The site on this target, a putative gamma-glutamylcyclotransferase from Desulfobacterales, posed a problem of mixed chemistry. Its helices, strands and loops presented aromatic and aliphatic side chains among charged ones, so a binder had to cover nonpolar surface while leaving each nearby charge either paired or in water.

Target sequence: MNIFAYGTLWIPDVMYAVTAREFRFKNAILRGYARFTVKGESYPGIIPVTDAVTEGIIYFDVDELSLERLDAFEGDLYQRKPVRVETKEREIQDAEAYVVKPKFRDHLSSSDWNMKEFDQKHLKAFLETYQGFQKNL

The starting binder was a 117-residue nanobody: QVQLQESGGGLVQPGGSLRLSCAASGFDISTYVLRWYRQAPGEEREFVAFILAYTGAINYADSVKGRFTISRDNGKNTLYLQMNSLKPEDTAVYFCVAQRPGYDESWGQGTQVTVSS

The two are predicted to dock like this:
Amino acid sequence: MNIFAYGTLWIPDVMYAVTAREFRFKNAILRGYARFTVKGESYPGIIPVTDAVTEGIIYFDVDELSLERLDAFEGDLYQRKPVRVETKEREIQDAEAYVVKPKFRDHLSSSDWNMKEFDQKHLKAFLETYQGFQKNL
Amino acid sequence: QVQLQESGGGLVQPGGSLRLSCAASGFDISTYVLRWYRQAPGEEREFVAFILAYTGAINYADSVKGRFTISRDNGKNTLYLQMNSLKPEDTAVYFCVAQRPGYDESWGQGTQVTVSS
Repeated sequence: MNIFAYGTLWIPDVMYAVTAREFRFKNAILRGYARFTVKGESYPGIIPVTDAVTEGIIYFDVDELSLERLDAFEGDLYQRKPVRVETKEREIQDAEAYVVKPKFRDHLSSSDWNMKEFDQKHLKAFLETYQGFQKNL
Repeated sequence: QVQLQESGGGLVQPGGSLRLSCAASGFDISTYVLRWYRQAPGEEREFVAFILAYTGAINYADSVKGRFTISRDNGKNTLYLQMNSLKPEDTAVYFCVAQRPGYDESWGQGTQVTVSS
């Protein structure tokens, strides 16, 4: 299974902290979805928005055990949905993405999420919070 | 100009050791995922090892665990692969790779390692 990451999982160290696995990745874009911060949190979500574009990466060949860990990490706010993404080489790839459930749309702010700000201000603390995911789940 | 340059390959007898270096120029490796791959003639490229940017997490292909050690020296902008207890099946061209989300992937040109009696 391929996974499109657009938020905290966009950072390979976070993916490794959650799954205890490393996956090959490429830069990709997802059309038809917009990314917003989750109110009161350091992480984002996406929802369908006509003509919007969200940048991220595609992780290749994510195994079933890793998917279970990712589903537990993302929690009830998100559902994993089929999407099609475009790589920098202009290849269309099938993947899945964690999309905010319609019933939780009001949990999103009106502001985009900034990976550079997350990296600079929040990443260290975030990784410390999720270090338990490197243990057997 | 963004470049990765491998060195340290050569001919070695079984049981021997080599240390590969991968020097980066034109960018700072400290925020990159760094990887070693290898490719034998007529075979697909094979993962060897990685080291992550921020946590420094390391892992290896099963075929090299306990024999190979990946490391980085951010001050020298260089990635290393220490290869011990070399076997004929380790014969390949070895490539270093630097990856950072949102940036173009960079590959070295490769260095030949030949293990033969």

Residues are numbered sequentially along each chain, without an antibody numbering scheme. All structures and binding outcomes described here were computed predictions, and none was measured. Each mutant was built on, and compared with, the best design so far, called the current lead.

At the start, the binder's CDR2 loop lay against target Asp13 and Tyr16, while CDR3 reached target Trp10, Phe25 and Asn27. In CDR1, Val33 touched target Pro12 and Arg35 paired with target Glu22.

## Mutant 1: L52G/A53S

L52G/A53S was predicted to be strongly deleterious. In CDR2, Leu52 had rested against target Asp13 and Tyr16, while Ala53 only grazed Asp13. The mutant could not be placed reliably on the target. Glycine may have removed packing and loosened the loop, though its effect was not separated from the serine's.

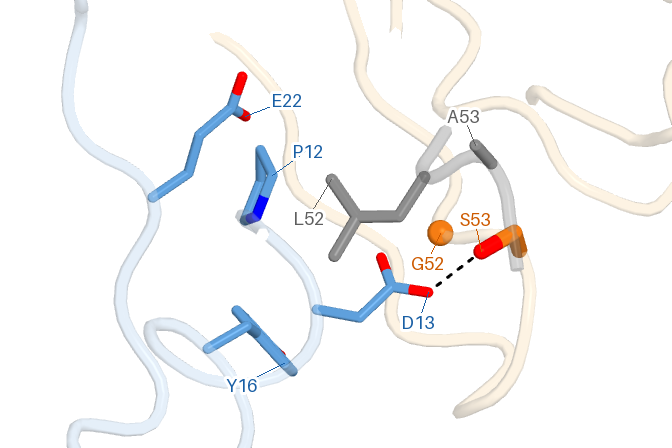
L52G/A53S near target Pro12, Asp13, Tyr16 and Glu22, with old side chains in gray, new ones in orange and target residues in blue. Dashes in these pictures mark polar contacts in a single prediction; the discussion ignores those that don't recur across predictions.

## Mutant 2: T31R/Q99F/E105D

T31R/Q99F/E105D improved predicted binding and became the current lead. In CDR1, Thr31 had lacked a steady partner, whereas Arg31 formed a salt bridge with target Asp119. In CDR3, Phe99 exchanged glutamine's hydrogen bond to the target Phe25 backbone for broader nonpolar contact with Pro12, Phe25 and Ile57. Asp105 brushed target Asn27, where Glu105 had made no lasting contact.

The binder also shifted: Arg35 left target Glu22 for Phe25, and Ala53 gained a backbone hydrogen bond to target Asp13. Both the new charge pair and the ring suited their surroundings, but neither could be credited alone.

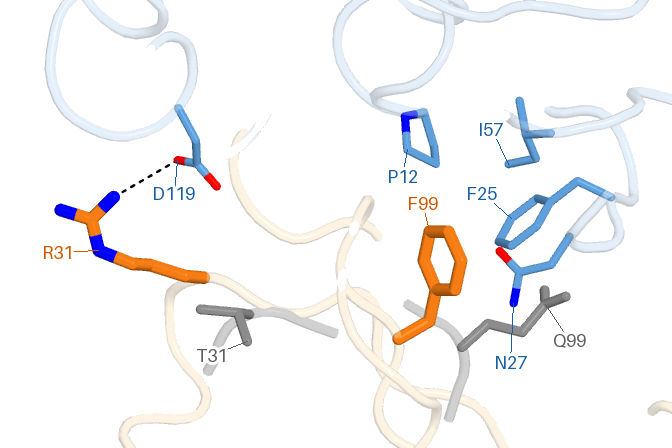
Q99F and T31R with target Pro12, Phe25, Ile57 and Asp119.

## Mutant 3: Y54L/F99N/R100K

Y54L/F99N/R100K was expected to be a much weaker binder, and no dependable pose emerged. In CDR2, Tyr54 had hydrogen-bonded to target Asp13 and Asp119 and leaned on Leu123 and Leu127. In CDR3, Arg100 had paired with target Asp119. Lysine preserved that charge, so losing the rings of binder Tyr54 and Phe99 was a plausible, unproven cause.

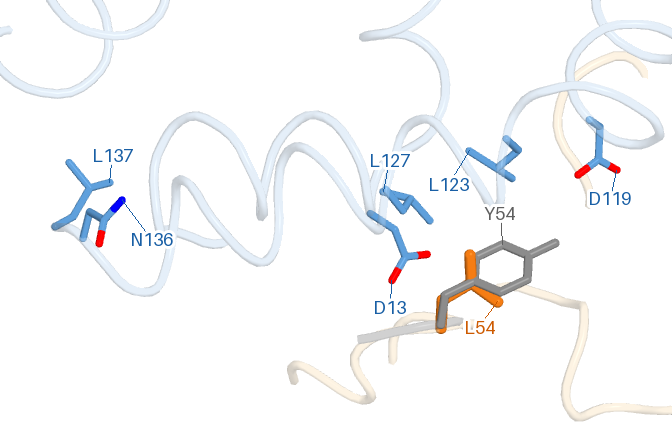
Y54L with target Asp13, Asp119, Leu123 and Leu127.

## Mutant 4: V33T/I58T/F99T

V33T/I58T/F99T was predicted to be roughly neutral and was not kept. Binder residue 33 moved its contact from target Pro12 to Phe25, and residue 58 in CDR2 still only skimmed target Glu22. Thr99 retained just faint contact with target Phe25 and Asn27. A new hydrogen bond from binder Asn59 to the target Glu22 backbone may have helped offset the lost ring.

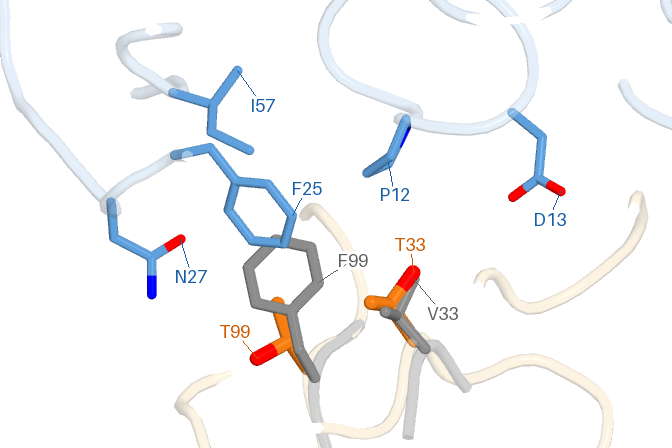
F99T and V33T beside target Pro12, Phe25, Asn27 and Ile57.

## Mutant 5: V33T/A53G/P101R

The predicted effect of V33T/A53G/P101R was strongly negative. Thr33 scarcely reached target Pro12, and Gly53 lost the backbone bond to target Asp13. In CDR3, Arg101 kept proline's contacts with target Trp10, Ile11 and Met115 and paired with Asp119, but binder Arg100 lost its own bridge to that aspartate. One charge pair thus replaced another, possibly at the cost of more flexible loops.

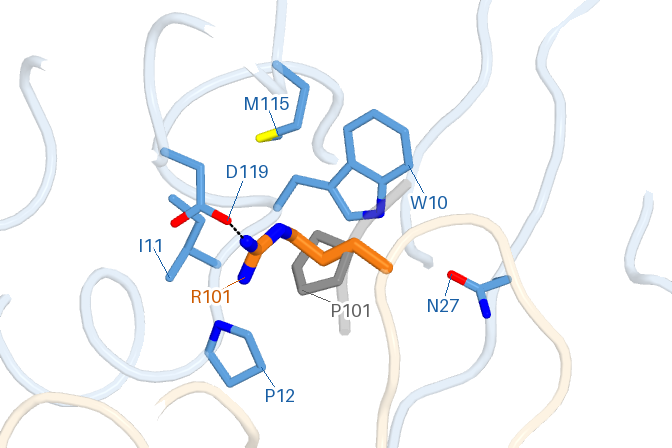
P101R among target Trp10, Ile11, Met115 and Asp119.

## Mutant 6: Y54N/F99I/R100F

With Y54N/F99I/R100F, predicted binding was sharply reduced. The pose was too uncertain to assign new contacts. Asparagine probably could not cover target Leu123 and Leu127 as Tyr54 had, Ile99 offered a different shape to target Phe25, and Phe100 had no charge for target Asp119. Any of these could have contributed.

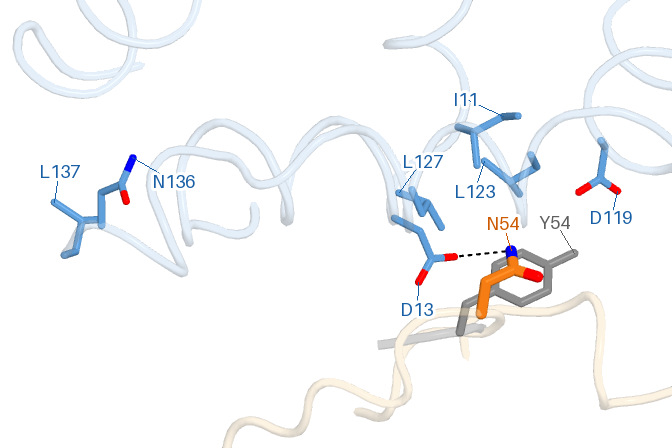
Y54N near target Asp13, Asp119, Leu123 and Leu127.

## Mutant 7: L52F/G56I/I58L

The CDR2 mutant L52F/G56I/I58L was predicted to bind worse. Phe52 retained leucine's contacts with target Pro12, Asp13 and Tyr16 and extended to Glu22. Ile56 lost glycine's slight contact with target Asp13, and Leu58 stayed at the margin. The contacts did not readily explain the decline, though a branched residue in place of glycine might have strained the loop.

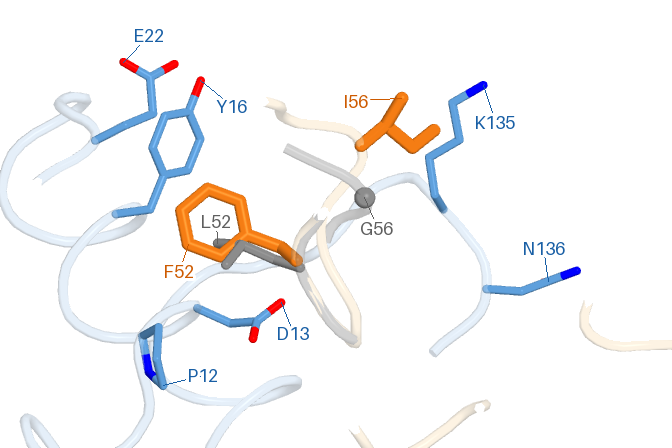
L52F and G56I with target Pro12, Asp13, Tyr16 and Glu22.

## Mutant 8: V33L/P101L

A large negative effect was predicted for V33L/P101L, which found no convincing placement. Val33 had sat against target Pro12, and Pro101 against target Trp10, Ile11 and Met115. Both substitutions preserved nonpolar character, suggesting that side-chain size or proline's backbone constraint mattered as well.

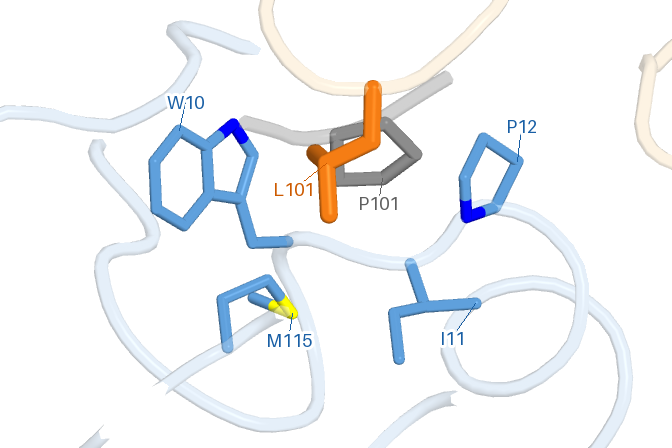
P101L beside target Trp10, Ile11, Pro12 and Met115.

## Mutant 9: Y54P/G102F

Y54P/G102F was predicted to bind far worse, and its position on the target was unresolved. Proline lacks an amide hydrogen, which may have abolished Tyr54's backbone bond to target Asp13 along with its ring contacts. In CDR3, Gly102 had lightly touched target Trp10 and Lys116, where phenylalanine may have been too bulky.

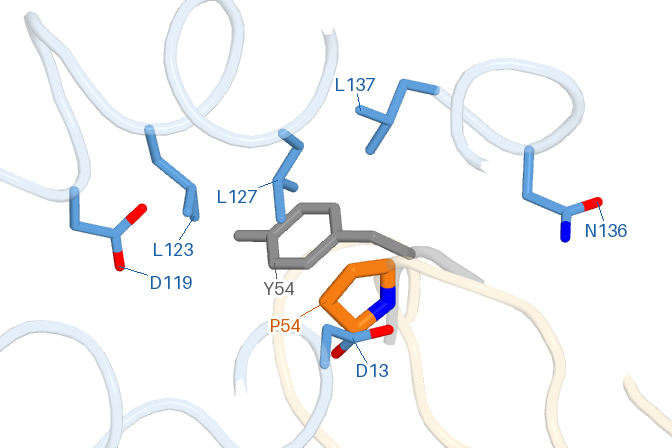
Y54P laid onto the earlier design's pose, with target Asp13, Asp119, Leu123 and Leu127.

## Mutant 10: V33L/Y103E

Predicted binding was greatly reduced by V33L/Y103E. Leu33 kept valine's contact with target Pro12 and added Phe25. In CDR3, Tyr103 had lain along target Lys116, but Glu103 formed no salt bridge there and merely grazed target Asn27. Lost aromatic packing could have been responsible, as could crowding by the leucine.

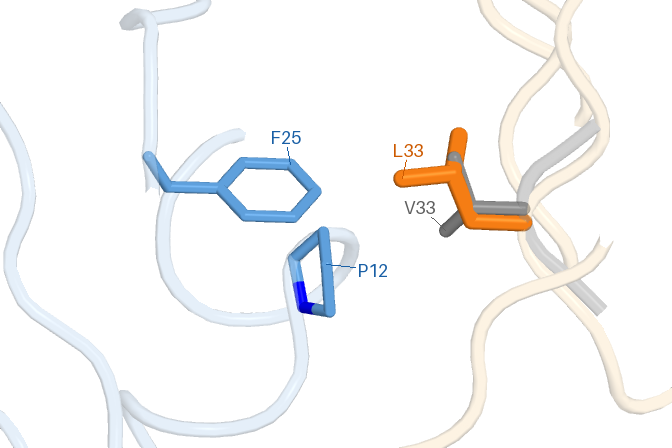
V33L with target Pro12 and Phe25.

## Mutant 11: F99S

The single substitution F99S was predicted to be highly deleterious. Phe99 had covered target Pro12, Phe25 and Ile57, whereas serine made no persistent contact. Binder Arg31 also lost its bridge to target Asp119, and binder Ala53 its bond to target Asp13. The ring appeared to help seat the other loops, although mutant 4 showed that threonine could be tolerated alongside other substitutions.

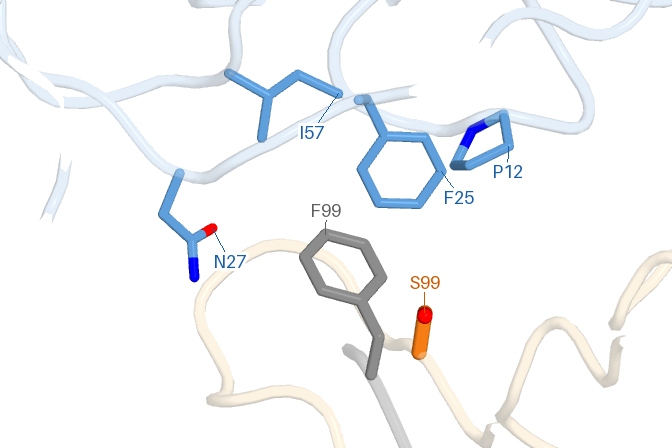
F99S near target Pro12, Phe25, Asn27 and Ile57.

## Mutant 12: G102A/D104E

G102A/D104E was predicted to be beneficial, and both CDR3 substitutions entered the current lead. Where glycine had hardly met the target, Ala102 nestled against Trp10, Met115 and Lys116. Glu104 maintained aspartate's salt bridge with target Lys88. The contacts suggested that the added methyl group filled a small gap, but it was not tested alone.

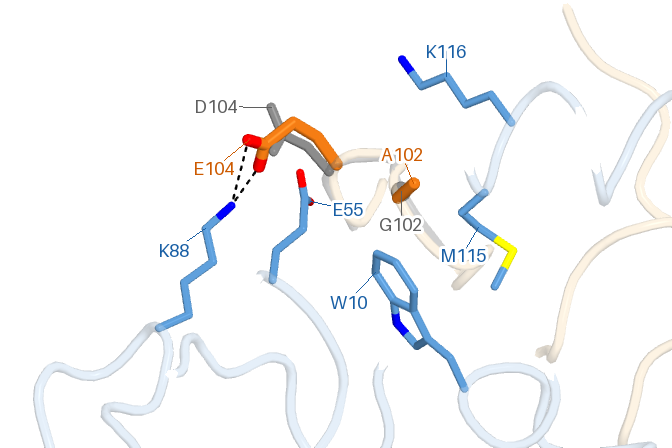
G102A/D104E with target Trp10, Lys88, Met115 and Lys116.

## Mutant 13: R35L

R35L was expected to be a stronger binder and became the current lead. In CDR1, Arg35 had pressed against target Phe25, which Leu35 only just reached, so added packing at this position was not the explanation. The benefit may have come from removing a bulky charge that had lost its partner in mutant 2. Binder Asn59 also gained a hydrogen bond to the target Glu22 backbone.

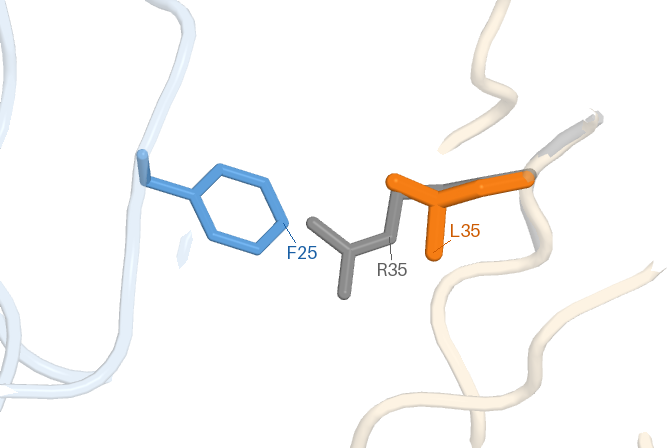
R35L beside target Phe25.

## Mutant 14: L52M/A53P/R100K

L52M/A53P/R100K had a negative predicted effect. Met52 kept leucine's contacts and added target Glu22, while Lys100 preserved the bridge to target Asp119. Pro53 touched target Asp13 but, having no amide hydrogen, could not donate a backbone bond to it. That loss was a plausible contributor, as was the loss of a hydrogen bond between binder Tyr103 and target Gln120.

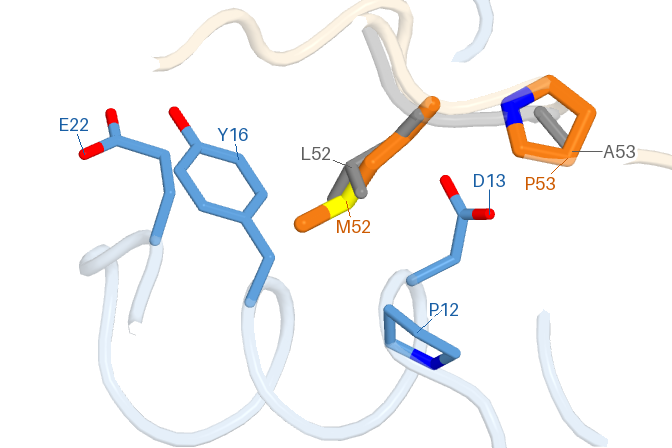
L52M and A53P near target Pro12, Asp13, Tyr16 and Glu22.

## Mutant 15: L52Y/F99Y/P101L

Much worse binding was predicted for L52Y/F99Y/P101L. Tyr52 added target Glu22 to leucine's contacts. Tyr99 hydrogen-bonded to target Trp10 and Asn27 but gave up Pro12 and Ile57, and Leu101 traded target Trp10 for Asp119. Binder Ala102 also came away from target Met115 and Lys116. The new polar bonds apparently did not compensate for disturbed CDR3 packing.

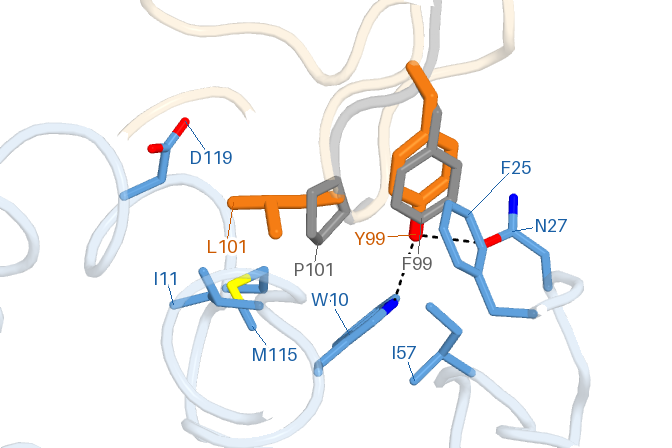
F99Y and P101L among target Trp10, Phe25, Asn27, Ile57 and Met115.

## Mutant 16: R100S

R100S alone reduced predicted binding. Arg100 had formed a salt bridge with target Asp119, whereas the short, uncharged serine found no stable partner. Binder Ala102 also lost contact with target Trp10, suggesting that the charge pair helped hold the neighboring stretch of CDR3 in place.

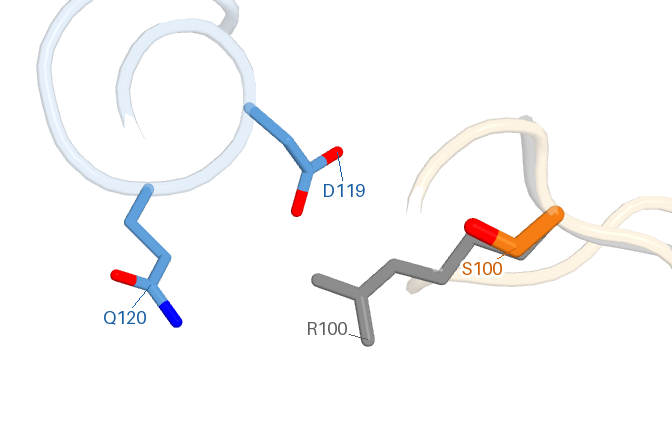
R100S with target Asp119 and Gln120.

## Mutant 17: N59R

N59R left predicted binding essentially unchanged and was not carried forward. At this CDR2 position, arginine kept asparagine's hydrogen bond to the target Glu22 backbone and added contact with target Arg24. Either side chain could evidently serve as the donor, and the proximity of like charges may have offset the extra contact.

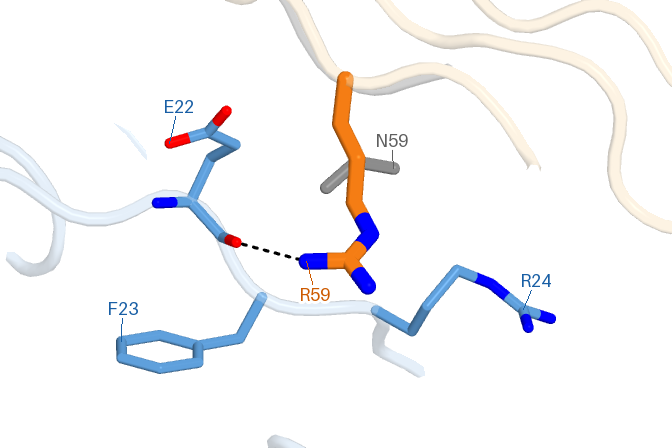
N59R beside target Glu22, Phe23 and Arg24.

## Mutant 18: L52G/F99D/A102G

L52G/F99D/A102G was predicted to be severely deleterious and gave no trustworthy pose. The glycines removed side chains that had met target Tyr16 and Trp10, among other residues, and Asp99 put a charge where phenylalanine had faced nonpolar surface. Several parts of the interface were probably weakened together.

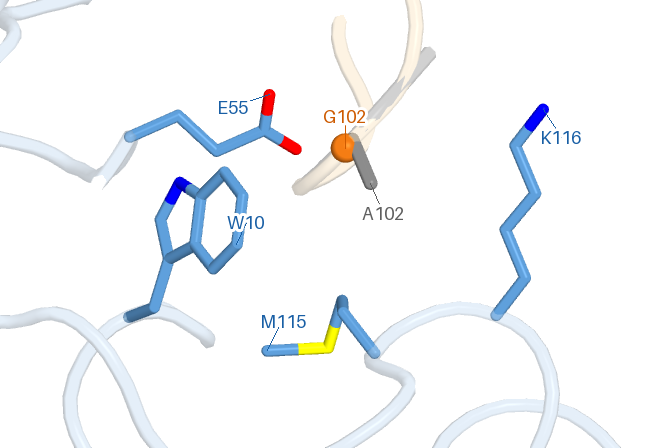
A102G laid onto the earlier design's pose, with target Trp10, Glu55, Met115 and Lys116.

## The final design

The best design was mutant 13, which carried T31R/R35L/Q99F/G102A/D104E/E105D. It was predicted to bind far better than the starting nanobody, and its interface was modelled with confidence.

Final sequence: QVQLQESGGGLVQPGGSLRLSCAASGFDISRYVLLWYRQAPGEEREFVAFILAYTGAINYADSVKGRFTISRDNGKNTLYLQMNSLKPEDTAVYFCVAFRPAYEDSWGQGTQVTVSS

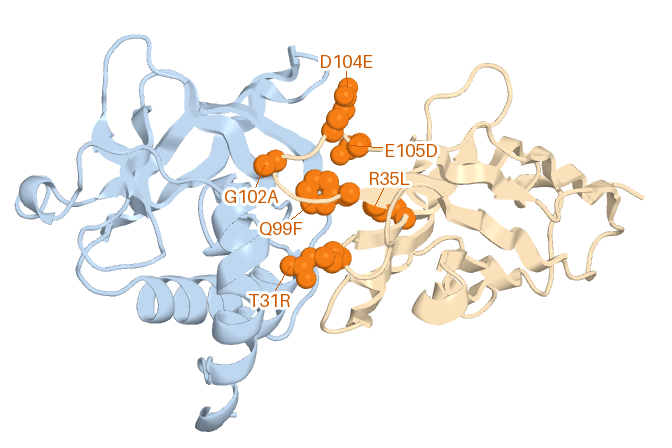
The whole final complex, with the target in pale blue, the binder in pale orange and side chains that differ from the start as orange spheres.

## What the target favored

The predictions favored closely fitted nonpolar side chains in CDR3: phenylalanine at 99 against target Pro12, Phe25 and Ile57, and proline at 101 and alanine at 102 against target Trp10 and Met115. Beside them, binder Tyr103 met target Lys116 and Gln120. Arginines at binder positions 31 and 100 paired with target Asp119, although only Arg100 was tested alone. At binder position 35, leucine was preferred to an unpaired arginine.

In CDR2, the favored arrangement hydrogen-bonded the backbone of residues 53 to 55 to target Asp13. Binder Leu52 covered target Pro12 and Tyr16, binder Tyr54 covered target Leu123 and Leu127, and a donor at position 59 reached the target Glu22 backbone.

The predictions argued most directly against serine at binder positions 99 or 100. Replacing binder Leu52, Ala53, Tyr54, Pro101 or Tyr103, or enlarging Val33 to leucine, also accompanied weaker predicted binding, but always in combination with other substitutions, so those cautions were less certain.